# Changes to a minibinder against ribosomal protein eL31

The target is large ribosomal subunit protein eL31 from the TACK group.

Target sequence: MSESKLDEIIFTVPLWKAYRTGRYRRAKKAILVLKEEILKRLKEDEGRIVIDQKLNQRIWARGIRKPPRKLLVKLRKQEDGKILVTLP

Starting binder sequence: QLSLEELLRIVEEQGAKAFDLVIDRIDEIDEEGDASEEDKKMVDKIMDVLFAKVEAEEAAAAEEENQ

Structure prediction before any mutation:
């Protein structure tokens, strides 16, 4: 286990559900799917999820039509209670 | 180029492995802009079958790990 004991979690988030929406909205939907999957993993109904700029760029890297179908991410709880999502 | 009938057969045979192939072909058809209403309905069917295959394969994998 390479994760920190300081509340870091690394897991793969499936994003393929974003492809069910119209192709001009896929990357936007992928961001929403990412947040929903993280909340589900954490068993929370709502949360303050902050997506790192490089992770956002990765989702958009192939254009609005081609978000990643899954993405390995790292979660870290920040001091203000927000959950930061980054690439590992 | 693959016909819509071939795409459906491929999705039925290969399941989730066909994801990229199917999405790329459907996007090409949509970009061409000349699909008939019948073709659009077939595209919708193919997408529904594809996503059902992906969902089923994820569920089967989870069940296998629990045995």
């Amino acid at each position: 286990m390479s994760e920190s004991k300081l509340d870091e979690i690394i897991f793969t988030v499936p994003l393929w559900k974003a492809y069910r929406t119209g192709r001009y909205r896929r990357a936007k939907k992928a961001i929403l799917v990412l947040k929903e999957e993280i909340l589900k993993r954490l068993k929370e109904d709502e949360g303050r999820i902050v997506i790192d700029q490089k992770l956002n760029q990765r989702i958009w890297a192939r254009g609005i039509r081609k978000p990643p179908r899954k993405l390995l991410v790292k979660l870290r709880k920040q001091e203000d209670g927000k959950i930061l999502v980054t690439l590992p | 180029q693959l016909s819509l009938e071939e795409l459906l057969r491929i999705v039925e045979e290969q399941g989730a492995k066909a994801f990229d192939l199917v999405i790329d072909r459907i996007d090409e058809i949509d970009e061409e802009g000349d699909a008939s209403e019948e073709d659009k309905k077939m595209v919708d069917k193919i997408m529904d079958v594809l996503f059902a295959k992906v969902e089923a394969e994820e569920a089967a994998a989870a069940e296998e790990e629990n045995q």

Every structure and outcome here comes from computational prediction, with nothing measured in a laboratory.

## Round 1: Phe19Tyr, Phe51Thr and Glu58Trp

Binder Phe19, in helix 2, packs against target Trp16, Tyr19 and Arg69. In helix 3, Phe51 lies against target Trp16, Tyr19 and Arg20, and Glu58 against Trp16. The calculation strongly disfavors replacing them together, and no reliable pose emerges. Disturbed aromatic packing is a plausible cause, although the changes cannot be separated.

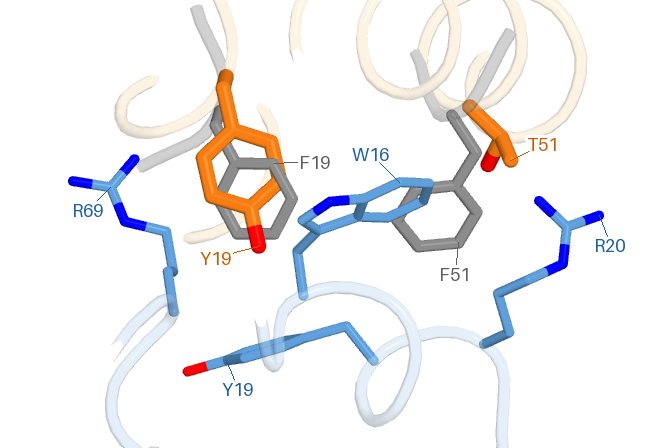
Phe19Tyr and Phe51Thr on the earlier pose near target Trp16, Tyr19, Arg20 and Arg69, with old side chains gray, new ones orange and target residues blue. In every panel, a dashed line is a polar contact in that particular model; the description keeps to bonds found in a majority of the models.

## Round 2: Met47Phe and Phe51Arg

Met47, in binder helix 3, only grazes target Tyr19, while Phe51 covers Trp16, Tyr19 and Arg20. The variant ranks far lower and cannot be placed with confidence. Arginine at 51 would bring positive charge beside target Arg20, and a ring at 47 apparently does not compensate.

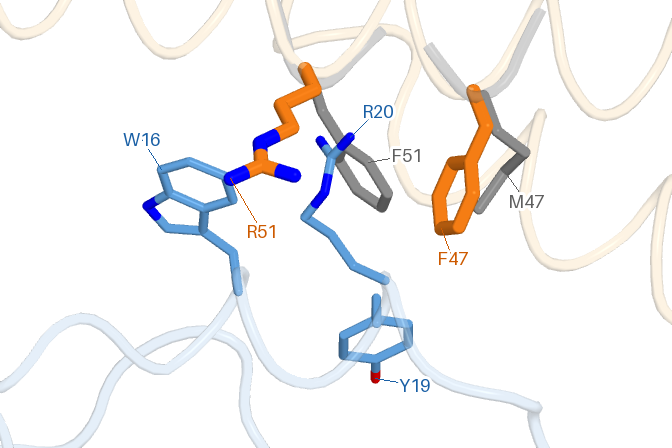
Phe51Arg and Met47Phe on the earlier pose, with target Trp16, Tyr19 and Arg20.

## Round 3: Phe19Leu and Glu31Asn

These changes replace the binder's ring against target Trp16, Tyr19 and Arg69, and a helix 2 acid that pairs with target Arg65. The pair is predicted to be harmful, leaving the pose uncertain. Leucine lacks a flat aromatic face and asparagine lacks a charge, so either loss could matter.

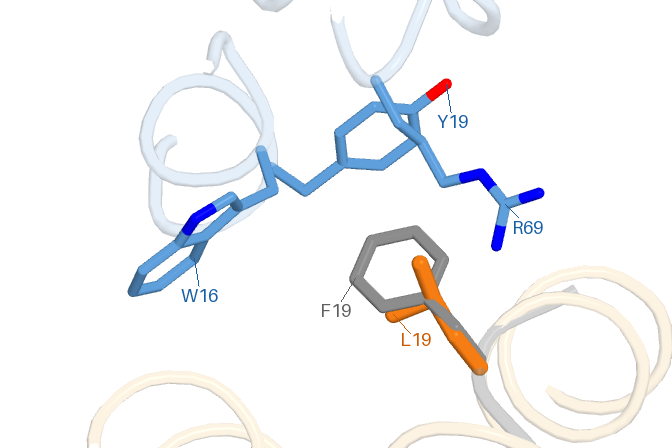
Phe19Leu on the earlier pose, with target Trp16, Tyr19 and Arg69.

## Round 4: Phe19Val

Here only the binder ring touching target Trp16, Tyr19 and Arg69 is replaced. The design ranks lower, with no dependable pose. Valine is hydrophobic but short and less suited to helices, which suggests that hydrophobicity alone is not enough at this position.

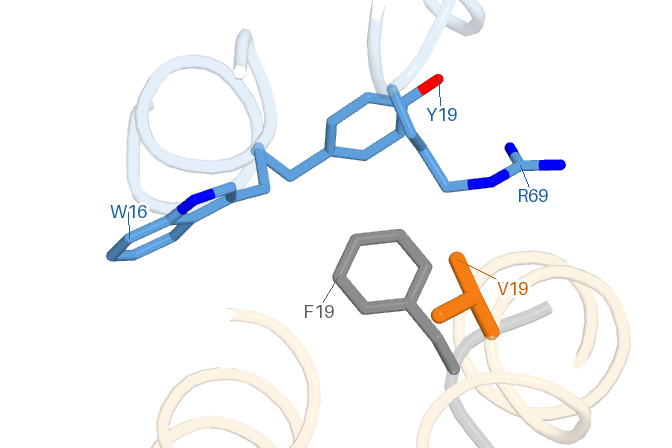
Phe19Val with target Trp16, Tyr19 and Arg69.

## Round 5: Phe19Ala, Phe51Ile and Glu55Gln

Both binder rings against target Trp16 and Tyr19 are exchanged, along with Glu55, which brushes Trp16 from helix 3. The modelled interface deteriorates sharply, and no convincing arrangement is found. The smaller side chains probably leave the target's aromatic patch poorly covered.

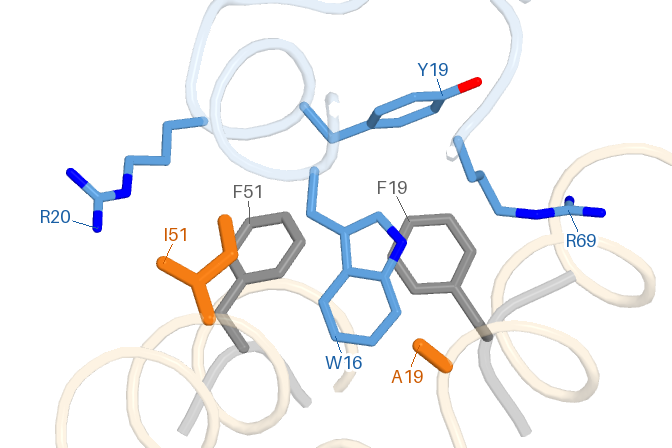
Phe51Ile and Phe19Ala with target Trp16, Tyr19, Arg20 and Arg69.

## Round 6: Ile23Leu and Phe51Glu

Binder Ile23 rests on target Tyr19 from helix 2, and Phe51 shares that contact while also touching Trp16 and Arg20. This combination is heavily disfavored and yields no trustworthy pose. Glutamate might pair with Arg20, but it is probably a poor substitute for a ring against the aromatics. The milder leucine change is not tested alone.

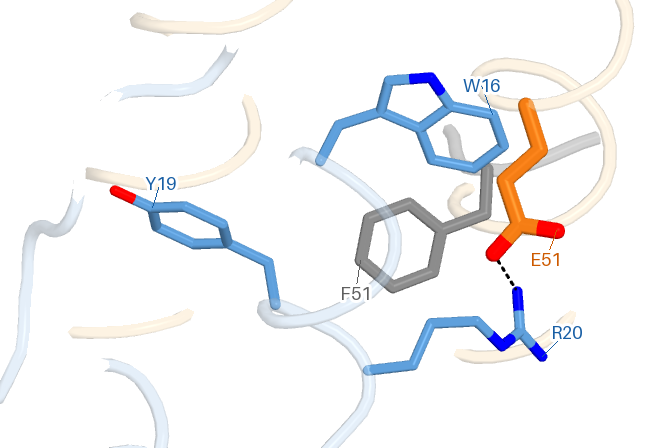
Phe51Glu with target Trp16, Tyr19 and Arg20.

## Round 7: Ala35Met

Ala35 sits in a binder loop and makes no persistent target contact. The modelled interface improves, and this variant becomes the best design so far. Met35 also has no steady partner, but binder Met47 now packs on target Arg20, Phe51 reaches Lys17, and Glu58 pairs with Lys70. The effect seems indirect, and the contacts do not reveal how it arises.

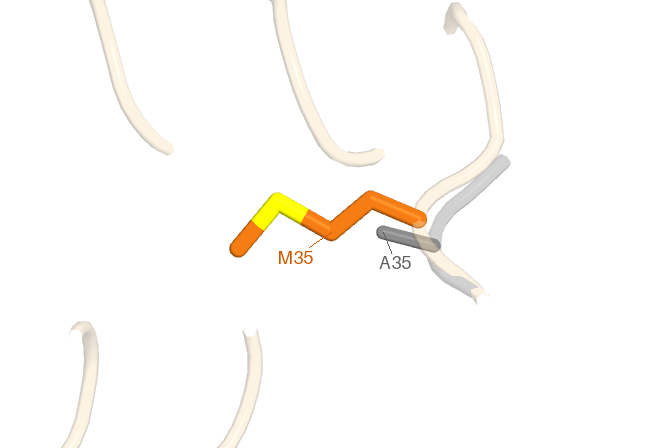
Ala35Met, with the old binder laid onto the new pose and no target residue close enough to draw.

## Round 8: Ile23Asp, Glu31Pro and Glu55Asp

In the best design so far, Ile23 packs on target Tyr19, Glu31 skims Arg23, and Glu55 lies against Trp16. The variant ranks much lower, and its placement is unresolved. Aspartate at 23 would put a charge against an aromatic ring, and proline could distort helix 2, but neither explanation is isolated.

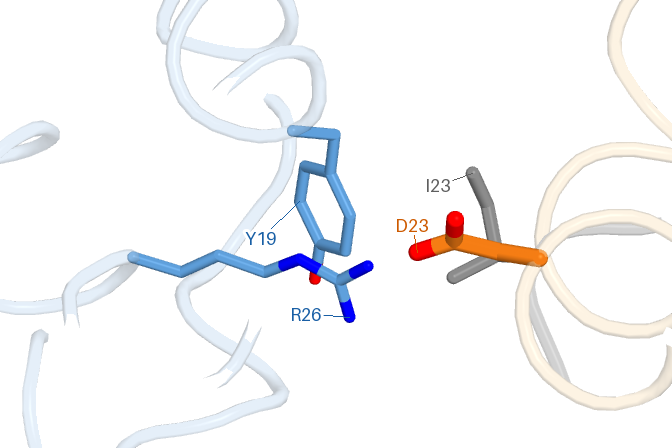
Ile23Asp on the earlier pose, with target Tyr19 and Arg26.

## Round 9: Val54Ala, Ala61Glu and Glu64Ala

All three positions lie in binder helix 3, where Val54 touches target Trp16 and the others have no steady partner. The calculation favors the set, which is carried forward.

Ala54 still packs on Trp16, Glu61 forms a salt bridge with target Lys70, and Ala64 makes no lasting contact. Binder Glu58 trades Lys70 for packing on Pro14, while Met47 and Asp48 lose target Arg20. A smaller residue at 54 may let the helix settle differently, though the new charge pair could equally contribute.

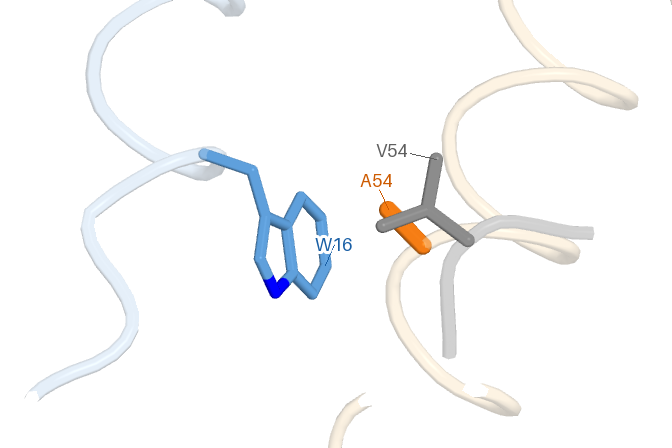
Val54Ala with target Trp16.

## Round 10: Phe51Ser and Glu57Trp

Binder Phe51 packs on target Trp16, Tyr19 and Arg20, and Glu57, farther along helix 3, pairs with Arg69. Changing both is predicted to be very harmful. Ser51 scarcely reaches Trp16, and Trp57 finds no stable partner. Binder Asp48 regains its salt bridge with target Arg20, apparently too little to offset the lost packing and charge pair.

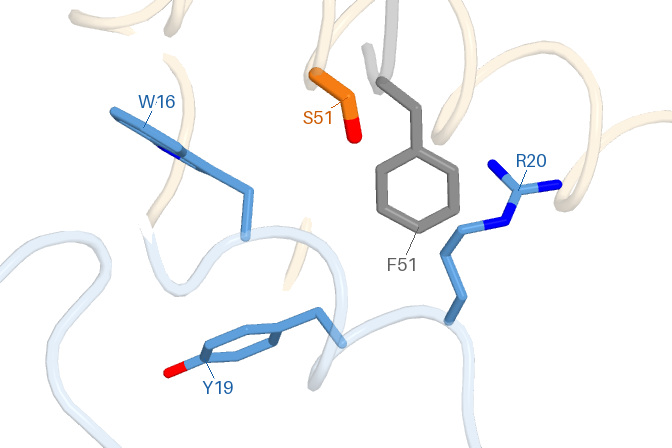
Phe51Ser with target Trp16, Tyr19 and Arg20.

## Round 11: Phe51His, Glu57Gln and Glu65Ser

The same binder ring and Arg69-pairing acid are changed, together with Glu65, which has no regular target contact. The result ranks far below the best design so far.

His51 packs on target Tyr19 and Arg20 and hydrogen-bonds to the Trp16 backbone, but Gln57 and Ser65 hold no steady contacts. Binder Glu55 leaves Trp16, while Asp48 again pairs with Arg20. A smaller, polar ring may cover Trp16 less well, although the missing salt bridge at 57 could also be responsible.

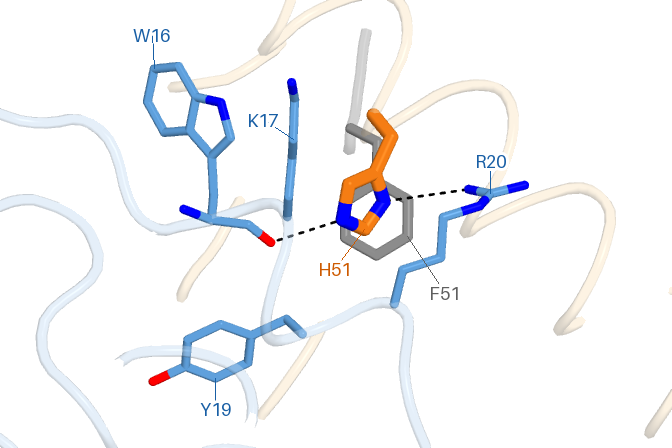
Phe51His with target Trp16, Lys17, Tyr19 and Arg20.

## Round 12: Glu58Asp

Binder Glu58 packs on target Pro14 and hydrogen-bonds to Trp16, close to the like charge of Glu37. With the shorter acid, the modelled interface deteriorates. Asp58 packs on Trp16 and pairs with Lys70, and binder Met47 and Asp48 regain contacts around target Arg20. The Pro14 contact and the hydrogen bond disappear, however, suggesting that glutamate's reach is worth more than these gains.

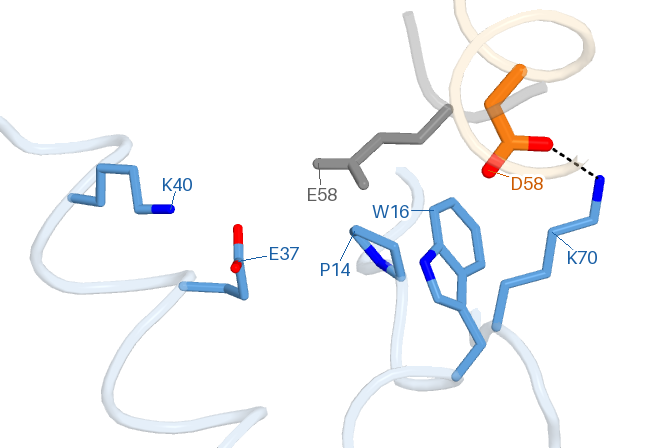
Glu58Asp with target Pro14, Trp16, Glu37, Lys40 and Lys70.

## Round 13: Asp27Thr

From binder helix 2, Asp27 lies against target Arg23 and forms a salt bridge with Arg26. This single change is strongly disfavored. The binder adopts a different pose, with Thr27 against target Arg20. The acid therefore seems to help fix the binder's position on this arginine-rich surface.

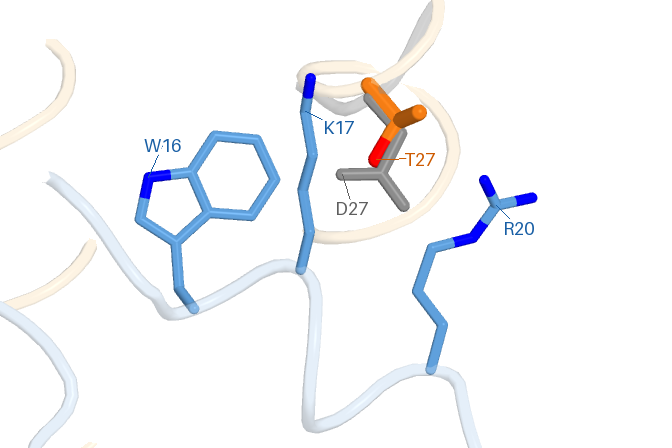
Asp27Thr, with the old binder laid onto the new pose, near target Trp16, Lys17 and Arg20.

## Round 14: Phe19Trp and Glu61Asn

Binder Phe19 contacts target Trp16, Tyr19 and Arg69, and Glu61 pairs with Lys70. The variant ranks higher and becomes the best design so far.

The binder's Trp19 keeps the same partners, while Asn61 only brushes target Thr12 and Lys70. Binder Glu57 now packs on Lys70, and Glu65 hydrogen-bonds to the Thr12 backbone. The larger ring evidently fits, and the end of helix 3 may sit better against the target's strands, but neither change can be credited alone.

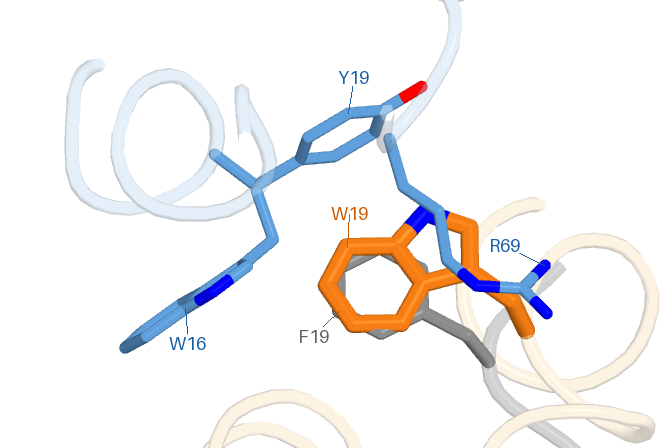
Phe19Trp with target Trp16, Tyr19 and Arg69.

## Round 15: Trp19Phe and Asp30Glu

The binder ring against target Trp16, Tyr19 and Arg69 reverts, and the helix 2 acid paired with target Arg23 is lengthened. The modelled interface deteriorates markedly. Both new residues keep their partners, yet binder Asp20 loses its salt bridge with target Arg62, and Glu57 loses Lys70. A small shift of the binder could explain these distant losses, but the local contacts do not identify a cause.

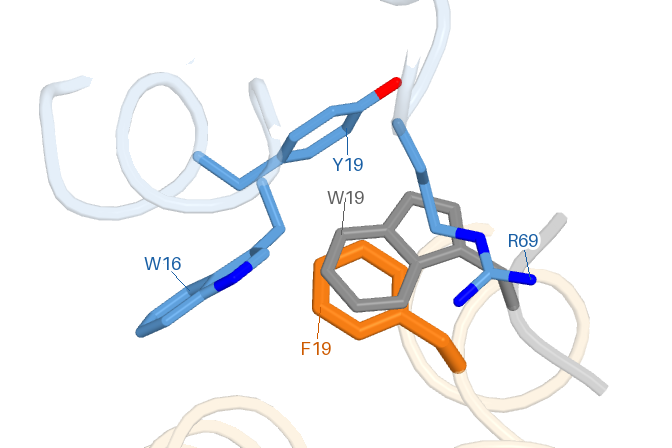
Trp19Phe with target Trp16, Tyr19 and Arg69.

## Round 16: Lys17Gln and Trp19Met

In binder helix 2, Lys17 makes glancing contact with target Arg69, and Trp19 packs on Trp16, Tyr19 and Arg69. The calculation disfavors the pair by a wide margin and gives no reliable pose. Flexible methionine probably cannot replace a rigid ring, in keeping with the earlier nonaromatic substitutions here.

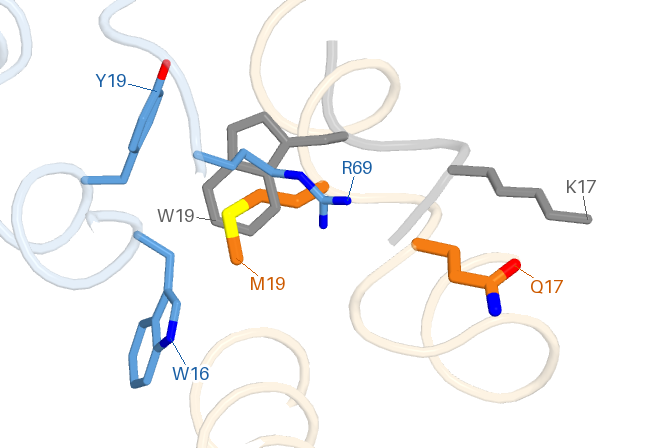
Trp19Met and Lys17Gln with target Trp16, Tyr19 and Arg69.

## Round 17: Leu2Pro, Lys17Ser and Asn61Glu

Binder Leu2 lies in a loop with no steady target contact, Lys17 grazes target Arg69, and Asn61 grazes Thr12 and Lys70. Together the changes are predicted to be harmless but bring no clear gain, so they are not kept. Pro2 has no partner and Ser17 still brushes Arg69. Glu61 recovers the Lys70 salt bridge while binder Glu57 stops packing on that lysine, possibly an even trade.

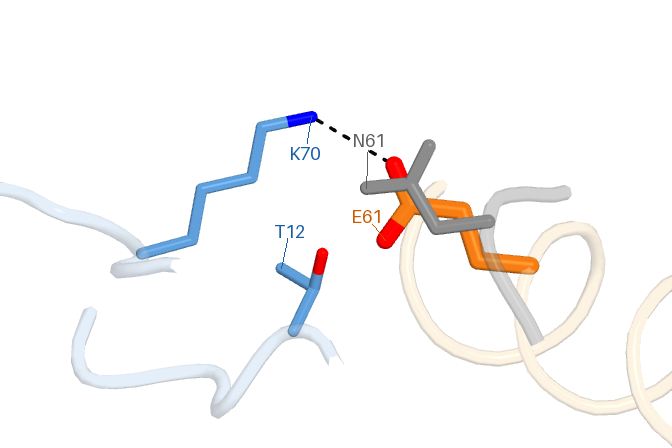
Asn61Glu with target Thr12 and Lys70.

## Round 18: Trp19Phe and Ile26Ala

The binder ring on target Trp16, Tyr19 and Arg69 again reverts, this time alongside Ile26, a helix 2 residue without a persistent target contact. The combination is predicted to be helpful and is retained.

Phe19 keeps the same partners, Ala26 has none, and binder Glu65 gains packing on target Thr12. Alanine may alter how the binder's helices fit together. The contrast with round 15 suggests that the accompanying change matters more than the choice between these rings.

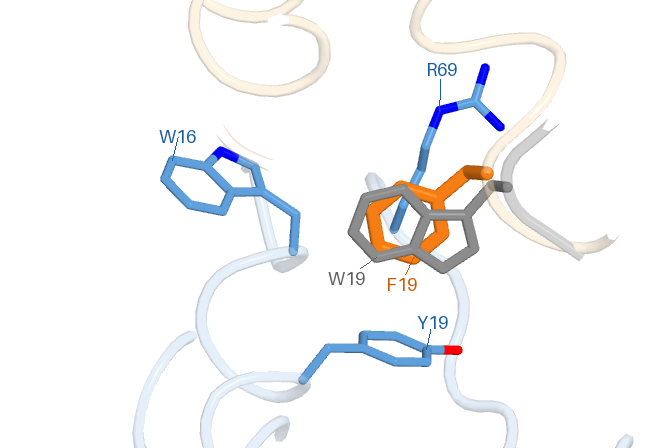
Trp19Phe with target Trp16, Tyr19 and Arg69.

## Round 19: Phe19Ser

Serine alone replaces the restored binder ring against target Trp16, Tyr19 and Arg69. The design ranks far lower and has no well-defined pose. A small polar side chain presumably leaves this packing site unfilled.

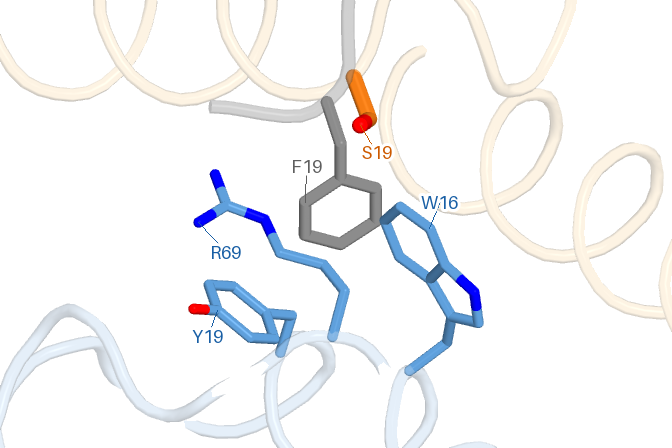
Phe19Ser with target Trp16, Tyr19 and Arg69.

## The resulting design

The best design overall comes from round 18. It carries Ile26Ala, Ala35Met, Val54Ala, Ala61Asn and Glu64Ala, ranks far above the start, and has a confidently predicted interface.

Final binder sequence: QLSLEELLRIVEEQGAKAFDLVIDRADEIDEEGDMSEEDKKMVDKIMDVLFAKAEAEEAANAEAENQ

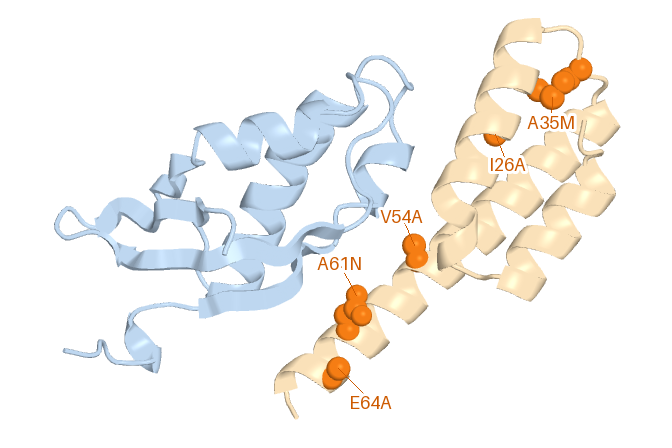
The whole final complex, with the target pale blue, the binder pale orange and side chains that differ from the start as orange spheres.

## What the target wants from a binder

The predictions favor aromatic packing on target Trp16 and Tyr19, supplied by phenylalanine or tryptophan at binder position 19 and phenylalanine at 51. Binder Ile23, Ala54 and Glu55 complete this patch. Every variant lacking a ring at 19 or phenylalanine at 51 ranks lower, although 51 is never changed alone.

Around the patch, the modelled interface pairs binder acids with the target's basic residues: Asp20 with Arg62, Asp24 with Lys66, Asp27 with Arg26, Asp30 with Arg23, Glu31 with Arg23 and Arg65, and Glu57 with Arg69 and Lys70. Asp27 has the most direct support. Binder Glu58 reaches target Pro14 and Trp16, and Glu65 extends the interface to Phe11 and Thr12.

The calculations argue against nonaromatic residues at 19, small or charged ones at 51, removing the charge at 27 and shortening the acid at 58. An added salt bridge does not guarantee a higher rank, and positions without target contact, such as 35, can still improve the predicted interface.